The target is a SiaC family regulatory phosphoprotein domain-containing protein from Cytophagales.

Target sequence: MEDLTIAGSRDIYFSPSVNLKAATGVCSISGESYLEEPYEFYKKIATWFTDYIKQGGKSIVLDLKLSYFNTSSSRAILETLRVLKDIHHSGNEVIINWYYPNPDDDEILMEGEDFQEECGIPINMIEYELQDSES

Starting binder sequence: NLAAKIAHDERRLAKLKKIMADIKAEMALQLANPGDSADNARYLAFLQNRYDRLQAMYLLTKARLKERKKQRKRRGGKKGKKKKR

Folding the sequences together gives this model.
């Protein structure tokens, strides 16, 4: 089972960074998601999760740290989370961590809460601090 | 710092308004594609719920901005106008 690694980009479209580790099941999607083909992008990720389990994987930890995503990315993310819910309900450990940057600007937190409610799988909401080094 | 809080609220309202418009545009696209299943109806309900929550957040932020602008006016603006005759 090979890792899935996608380098993020910020050109006309914003592609998040993806790191799905077959040795550990420790996975991340981070950055900005504004994609021409969001369903095909996230379907690769969902397919990797089902193949990982099929080949003997037992545990997935997914860190989601999205500073921006458009509405069409939301549907693709939601479908990916439903795949993870099905994996969990089949007897595998699935831990999903949703990172948000600022409680005073809580739309990212609220969006994570919406995903949790719609998918019916627990998502850990984890605050992180924005560093001023982006200036 | 009151000026910074006002600028923050203004940026936040603009961001929320843009997200809400994006949701409405997506909902319109889904309604215009009639070949969709009950899955599309569930997704439209998800989008409506998110829109409603963002609208509530928008209104709360708008009220906070209005109060902060009143506070700024009390602190600085009134003396200049009342002195003119």
């Amino acid at each position: 089972m090979e890792d899935l690694t996608i380098a993020g980009s910020r050109d006309i479209y914003f592609s998040p960074s993806v790191n799905l580790k077959a040795a550990t099941g420790v996975c991340s999607i981070s950055g900005e998601s504004y994609l021409e083909e969001p369903y095909e992008f996230y379907k690769k990720i969902a397919t990797w999760f089902t193949d990982y389990i099929k080949q003997g994987g037992k545990s997935i930890v997914l860190d989601l740290k999205l500073s921006y995503f458009n509405t069409s990315s939301s549907r693709a993310i939601l479908e990916t989370l439903r795949v993870l819910k099905d994996i969990h309900h089949s007897g595998n450990e699935v831990i999903i961590n949703w990172y948000y940057p600022n409680p005073d600007d809580d739309e990212i937190l609220m969006e994570g809460e919406d995903f949790q409610e719609e998918c019916g799988i627990p998502i850990n909401m984890i605050e992180y601090e924005l560093q001023d080094s982006e200036s | 710092n009151l000026a910074a809080k006002i600028a923050h609220d203004e940026r936040r309202l603009a961001k929320l308004k843009k997200i809400m418009a994006d949701i409405k545009a997506e909902m319109a696209l889904q309604l215009a594609n009639p070949g969709d299943s009950a899955d599309n109806a569930r997704y439209l309900a998800f989008l409506q719920n998110r829109y409603d929550r963002l609208q509530a957040m928008y209104l709360l932020t708008k009220a906070r901005l209005k109060e902060r602008k009143k506070q700024r006016k009390r602190r600085g603006g009134k003396k200049g106008k009342k002195k003119k005759r």

All structures and outcomes here come from computation, and none reflects a measured affinity.

What does E26T+L54F do to the starting binder, our first template? E26, in its first helix, lies against target T71 and S72, and L54, in its second, against target M110.

Prediction: Binding is much weaker, and the model cannot place the binder reliably. A shorter side chain at 26 or a bulkier one at 54 may spoil the fit.

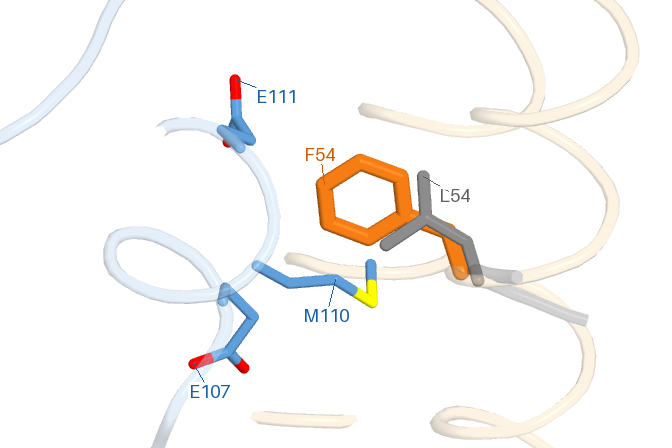
L54F near target E107, M110 and E111, with the old side chain gray, the new one orange and target residues blue. Only one of the repeated predictions is pictured each time, with dashes for its possible hydrogen bonds; the text goes by what most predictions agree on, which may be fewer bonds.

How does Q30E+F46Y+R50A+L54S fare? Q30 hydrogen-bonds to target R75, and L54 touches target M110. In the second helix, F46 rests on target L78, D114, F115 and E118. Nearby R50 hydrogen-bonds to target S74 and the E111 backbone, lies against E111 and F115, and forms a salt bridge with D114.

Prediction: Binding is far weaker, with no dependable pose. Alanine cannot make arginine's polar contacts, a plausible cause, though the other substitutions may contribute.

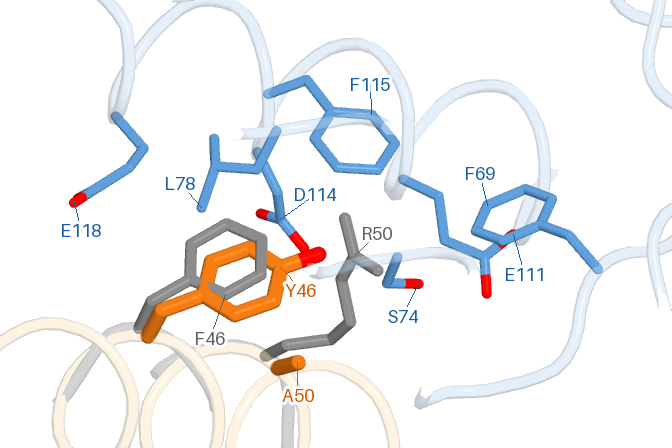
F46Y+R50A overlaid on the template's pose, near target S74, L78, D114 and F115.

What about F46L+R53F+L54F+M57K, all in the second helix? F46 covers target L78 and F115, while R53, L54 and M57 surround target M110. R53 also pairs with target E113 and D114, and M57 touches D106 and E107.

Prediction: This step gives much weaker binding and no clear placement. Shrinking the side chain at 46 while rebuilding the cluster around M110 may disturb too much packing.

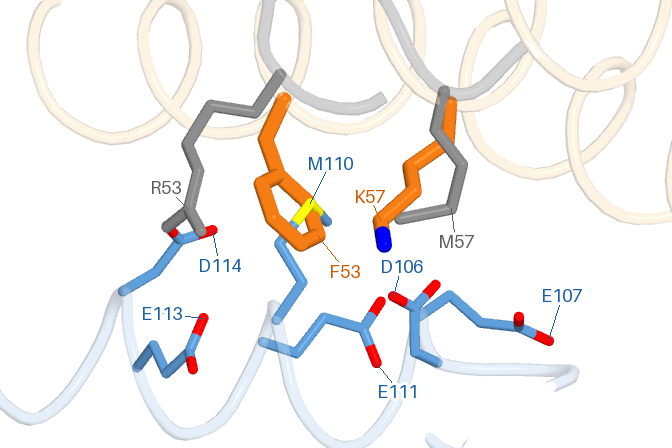
R53F+M57K overlaid on the template's pose, near target E107, M110, E113 and D114.

What happens with F46T+R50H? The original residues sit a helical turn apart, and both contact target D114 and F115.

Prediction: Binding is far weaker, and the pose is uncertain. Threonine offers little nonpolar surface, and histidine is shorter than arginine and mostly neutral, so this patch probably loses both cover and charge pairing.

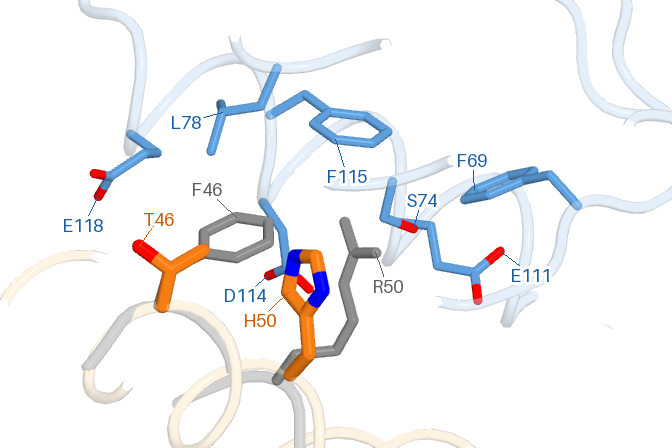
F46T+R50H overlaid on the template's pose, near target L78, E111, D114 and F115.

How does the template respond to L16V+E26R+R50T+R53E? In the first helix, L16 touches target E107 and E26 touches T71 and S72. R50 and R53 both pair with target D114.

Prediction: Much weaker binding results, without a reliable complex. One possible reason is that an acidic stretch of the target loses its positive partners and faces a glutamate instead.

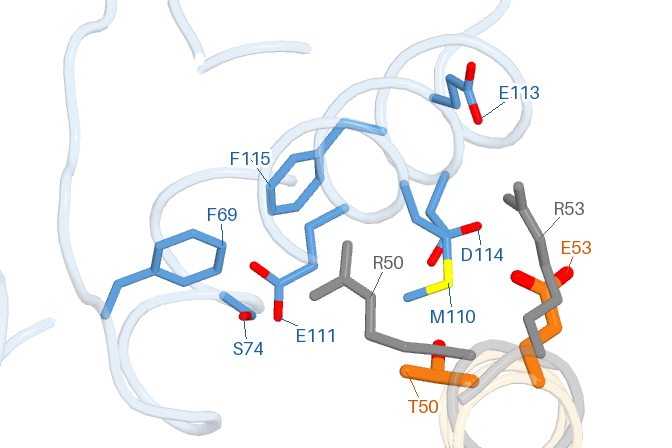
R50T+R53E overlaid on the template's pose, near target E111, E113 and D114.

What follows from I19V+R42Y+R50H+R53Q? I19 grazes target E107 and E111. R42 bonds to the side chain and backbone of target E118, though it sits near the like-charged R82. R50 and R53 share target D114.

Prediction: Binding becomes far weaker, and no convincing pose emerges. Stripping arginines from the helix that faces these carboxylates likely costs electrostatic attraction.

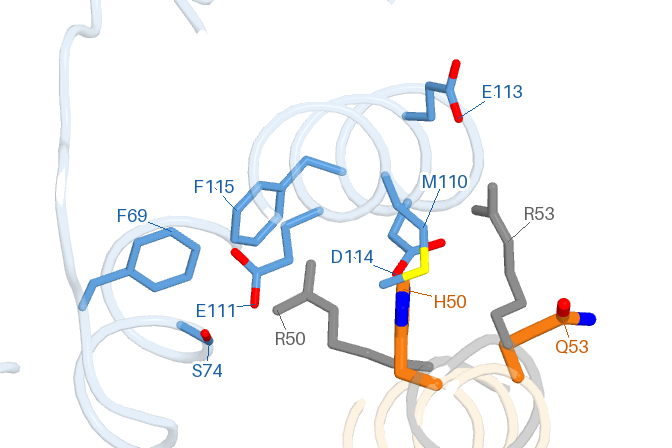
R50H+R53Q overlaid on the template's pose, near target S74, E113 and D114.

Does H8Y+R53N change anything? H8, early in the first helix, brushes target D104 and D105. R53 lies on target M110 and pairs with E113 and D114.

Prediction: Binding is about the same, and the template is kept. Y8 only skims D105, while N53 still touches M110 and hydrogen-bonds to D114. The salt bridges at 53 therefore seem dispensable, at least with a polar replacement.

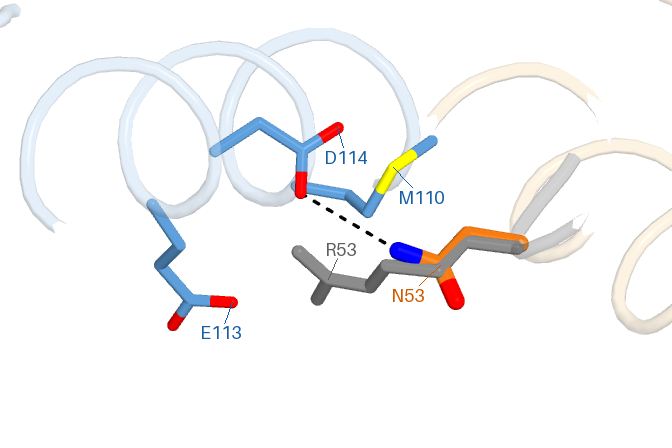
R53N beside target M110, E113 and D114.

Where does D22N+R42M+R50K+L54I lead? D22, in the first helix, hydrogen-bonds to the side chain and backbone of target T71. R42 pairs with target E118, R50 links S74, E111 and D114, and L54 touches M110.

Prediction: It leads to far weaker binding, with the placement unresolved. Lysine keeps the charge at 50 but lacks arginine's broad hydrogen-bonding head. That may matter, although losses at 22, 42 or 54 could equally be responsible.

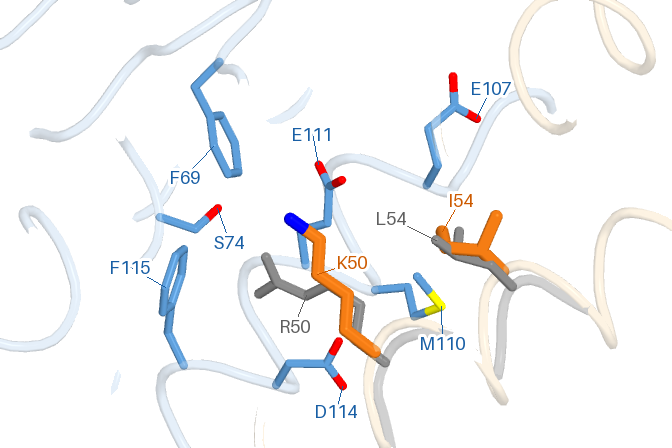
R50K+L54I overlaid on the template's pose, near target S74, M110, E111 and D114.

What is the effect of Q30N+F46K? Q30 hydrogen-bonds to target R75, and the F46 ring spans target L78, D114, F115 and E118.

Prediction: Binding is weaker. N30 hardly reaches R75, and K46 keeps only E118. Binder D39 and N40 also let go of R75, and R12 packs less against target D105. New contacts form from K15, I19 and R50 to target S67, Y68 and E111, respectively, but apparently cannot offset the loosened R75 and the exposed L78 and F115.

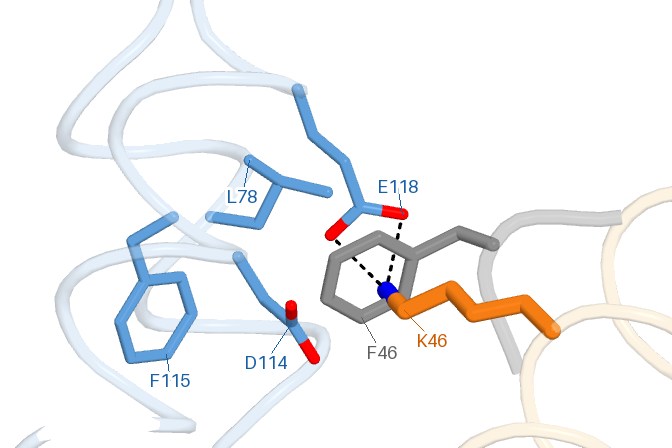
F46K beside target L78, D114, F115 and E118.

How does L16N+F46K+L47H+N49H compare with the template? L16 leans on target E107, and F46 on the patch around L78 and F115. L47 and N49 lightly touch target T71 and D114, respectively.

Prediction: Binding is much weaker, and the model settles on no pose. Turning nonpolar side chains polar in both helices probably sacrifices hydrophobic packing.

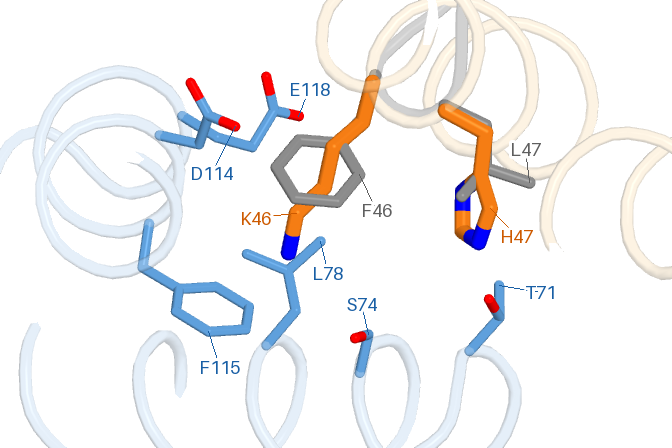
F46K+L47H overlaid on the template's pose, near target T71, L78 and F115.

What comes of H8R+N49K+R53K+M57H? H8 grazes target D104 and D105, and N49 grazes D114. R53 pairs with target E113 and D114, and both it and M57 touch M110, with M57 also reaching D106 and E107.

Prediction: Binding is essentially unchanged, so the template stays. K49 and K53 pair with target E117, K53 retains D114, and H57 retains M110. R8 finds no lasting partner, and R42 loses its bond to the E118 backbone. Gains and losses may simply balance.

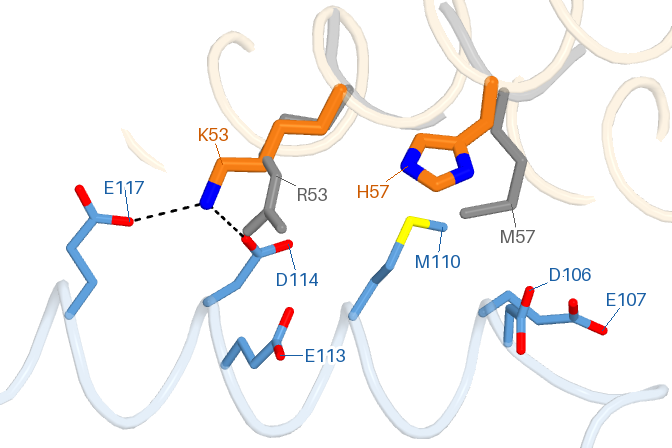
R53K+M57H beside target M110, D114 and E117.

What does H8S+K15P+R42N+R50H bring? H8 sits at the edge of target D104 and D105, and K15 forms a salt bridge with E107. R42 and R50 pair with target E118 and D114, respectively.

Prediction: Binding is far weaker, with no trustworthy pose. Proline may kink the first helix, and the lost positive charges, including that of R50, offer another explanation.

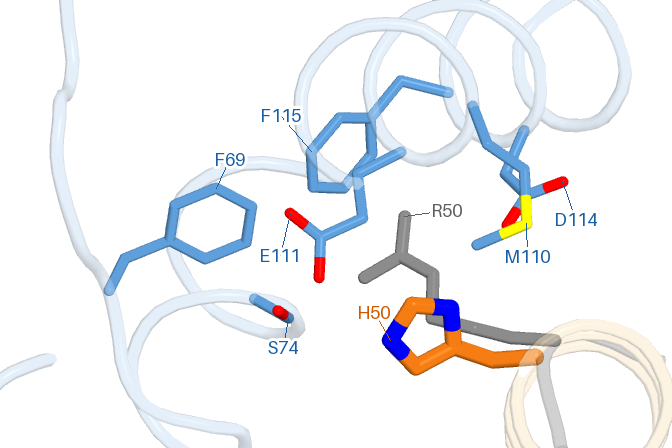
R50H overlaid on the template's pose, near target S74, E111, D114 and F115.

How does E26Y+Q30I turn out? These first-helix positions are a turn apart, with E26 against target T71 and S72 and Q30 hydrogen-bonded to R75.

Prediction: Binding is stronger, and this design becomes the template. Y26 keeps T71 and S72 and adds packing and a hydrogen bond with R75, which I30 only brushes. Binder Y43 gains hydrogen bonds to target S74 and the R75 backbone, while R42 loses its E118 backbone bond and F46 its L78 contact. A broad ring with a hydroxyl plausibly suits R75, though neither substitution is tested alone.

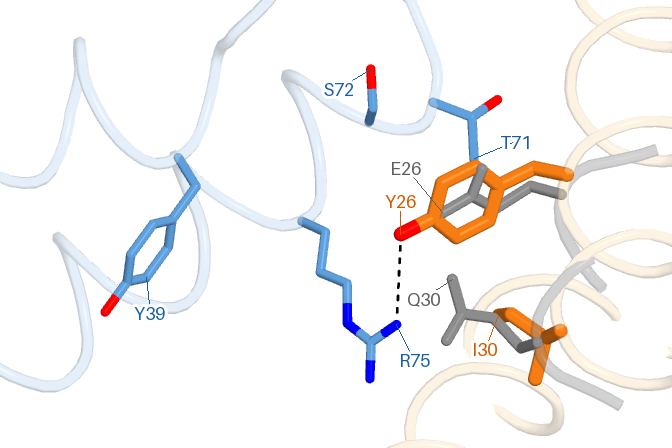
E26Y+Q30I beside target T71, S72 and R75.

What does R12L+Y43F+M57I+E67R do to this template? R12 bonds to target D105 and pairs with E107. Y43 lies on target R75 and L78 and hydrogen-bonds to S74 and the T71 and R75 backbones. M57 touches target E107 and M110, while binder E67 has no steady partner.

Prediction: Stronger binding makes this the new template. L12 rests on D105, F43 on T71, R75 and L78, and I57 on D106 and M110. R67 remains out of contact. Nonpolar packing may serve better than polar groups that must shed water to bind, but the contacts do not single out a cause.

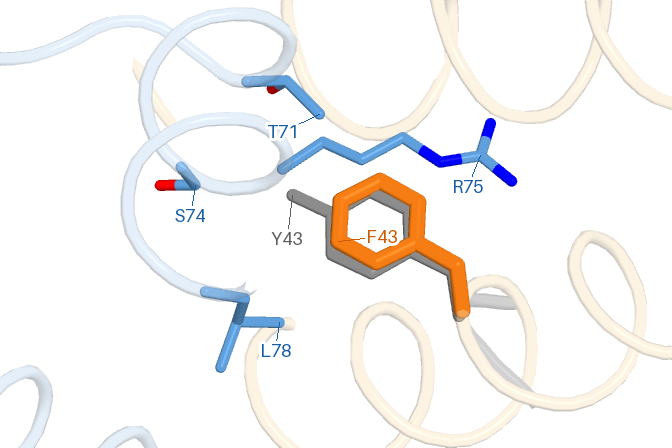
Y43F beside target T71, S74, R75 and L78.

What happens with L16I+I19M+R42Q+R50T? L16 touches target E107, and I19 skims Y68, E107 and E111. R42 pairs with target E118, and R50 still joins S74, E111 and D114.

Prediction: Binding is much weaker, and the binder has no dependable position. Threonine is probably too short to replace R50, and neutral glutamine cannot form the salt bridge at 42.

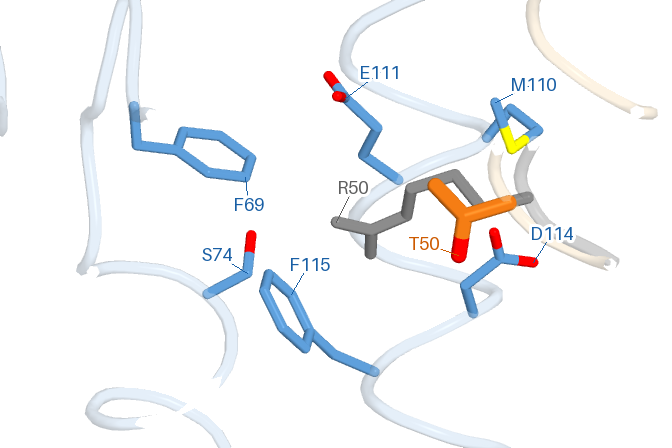
R50T overlaid on the template's pose, near target S74, E111, D114 and F115.

How does F46K+R53Y fare? F46 sits on target L78, D114, F115 and E118, while R53 touches M110 and pairs with D114.

Prediction: Far weaker binding comes with an unresolved pose. Every variant lacking F46 has weaker predicted binding, whereas 53 has accepted other residues. That points toward the lost phenylalanine, although tyrosine at 53 may add to the loss.

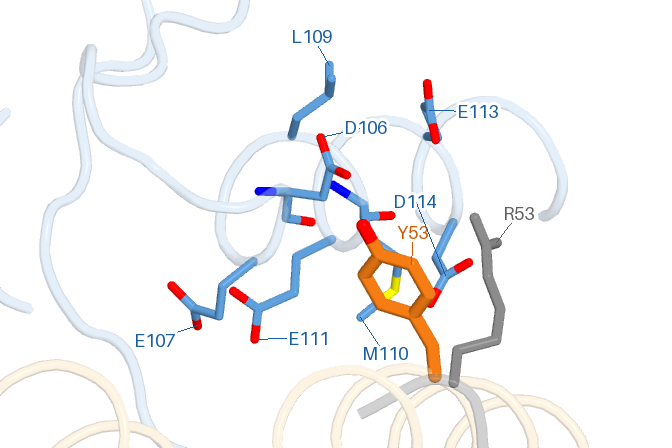
R53Y overlaid on the template's pose, near target M110, E113 and D114.

What is the result of I30T+R50Q? I30 brushes target R75. R50 bonds to target S74, the E111 backbone and D114, and lies against F115.

Prediction: Binding is weaker, so the template stands. T30 loses contact, Y26 stops packing against R75, and Q50 only grazes M110, E111 and D114. Binder I19, F43 and L54 gain packing on target Y68, S74 and E107, respectively, which seemingly cannot replace the arginine's network.

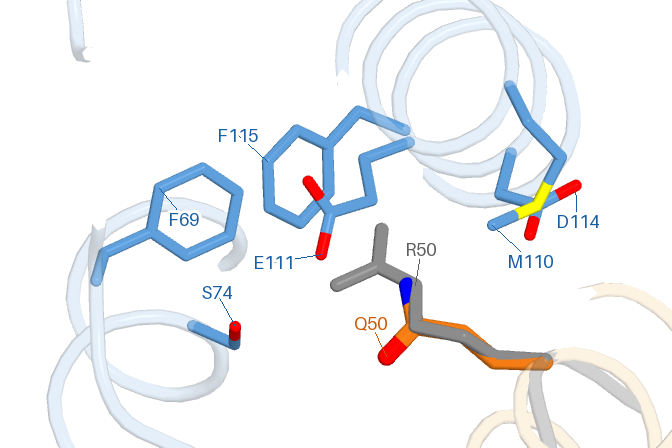
R50Q beside target S74, M110, E111 and D114.

The best design carries R12L+E26Y+Q30I+Y43F+M57I+E67R. Its modelled interface is confident, and its predicted binding is much stronger than that of the starting binder.

Final sequence: NLAAKIAHDERLLAKLKKIMADIKAYMALILANPGDSADNARFLAFLQNRYDRLQAIYLLTKARLKRRKKQRKRRGGKKGKKKKR

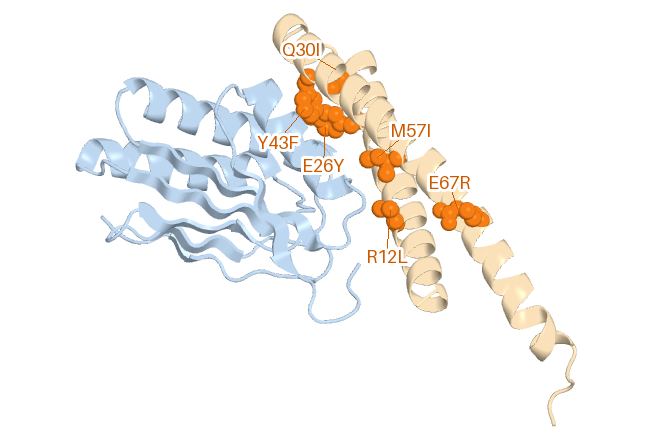
The final complex, with the target pale blue, the binder pale orange and side chains that differ from the start as orange spheres.

The predictions favor a binder with phenylalanine at 46, covering target L78 and F115, and arginine at 50, linking target S74, E111 and D114. Every step replacing either gives weaker predicted binding, although always alongside other substitutions. Around target T71 and R75, they favor aromatic rings at 26 and 43, supported by hydrogen bonds from binder D22 and N40 and a salt bridge from D39.

Toward target D105 to M110, the favored design places nonpolar side chains at 12, 16, 54 and 57, while K15 and R42 pair with target E107 and E118. Positions 8, 49, 53 and 57 allow some variety, and extra salt bridges to target E117 bring no net predicted gain. The changes to avoid are small or polar residues at 46, any loss of arginine at 50 and, more tentatively, replacing L54 or putting proline in the first helix.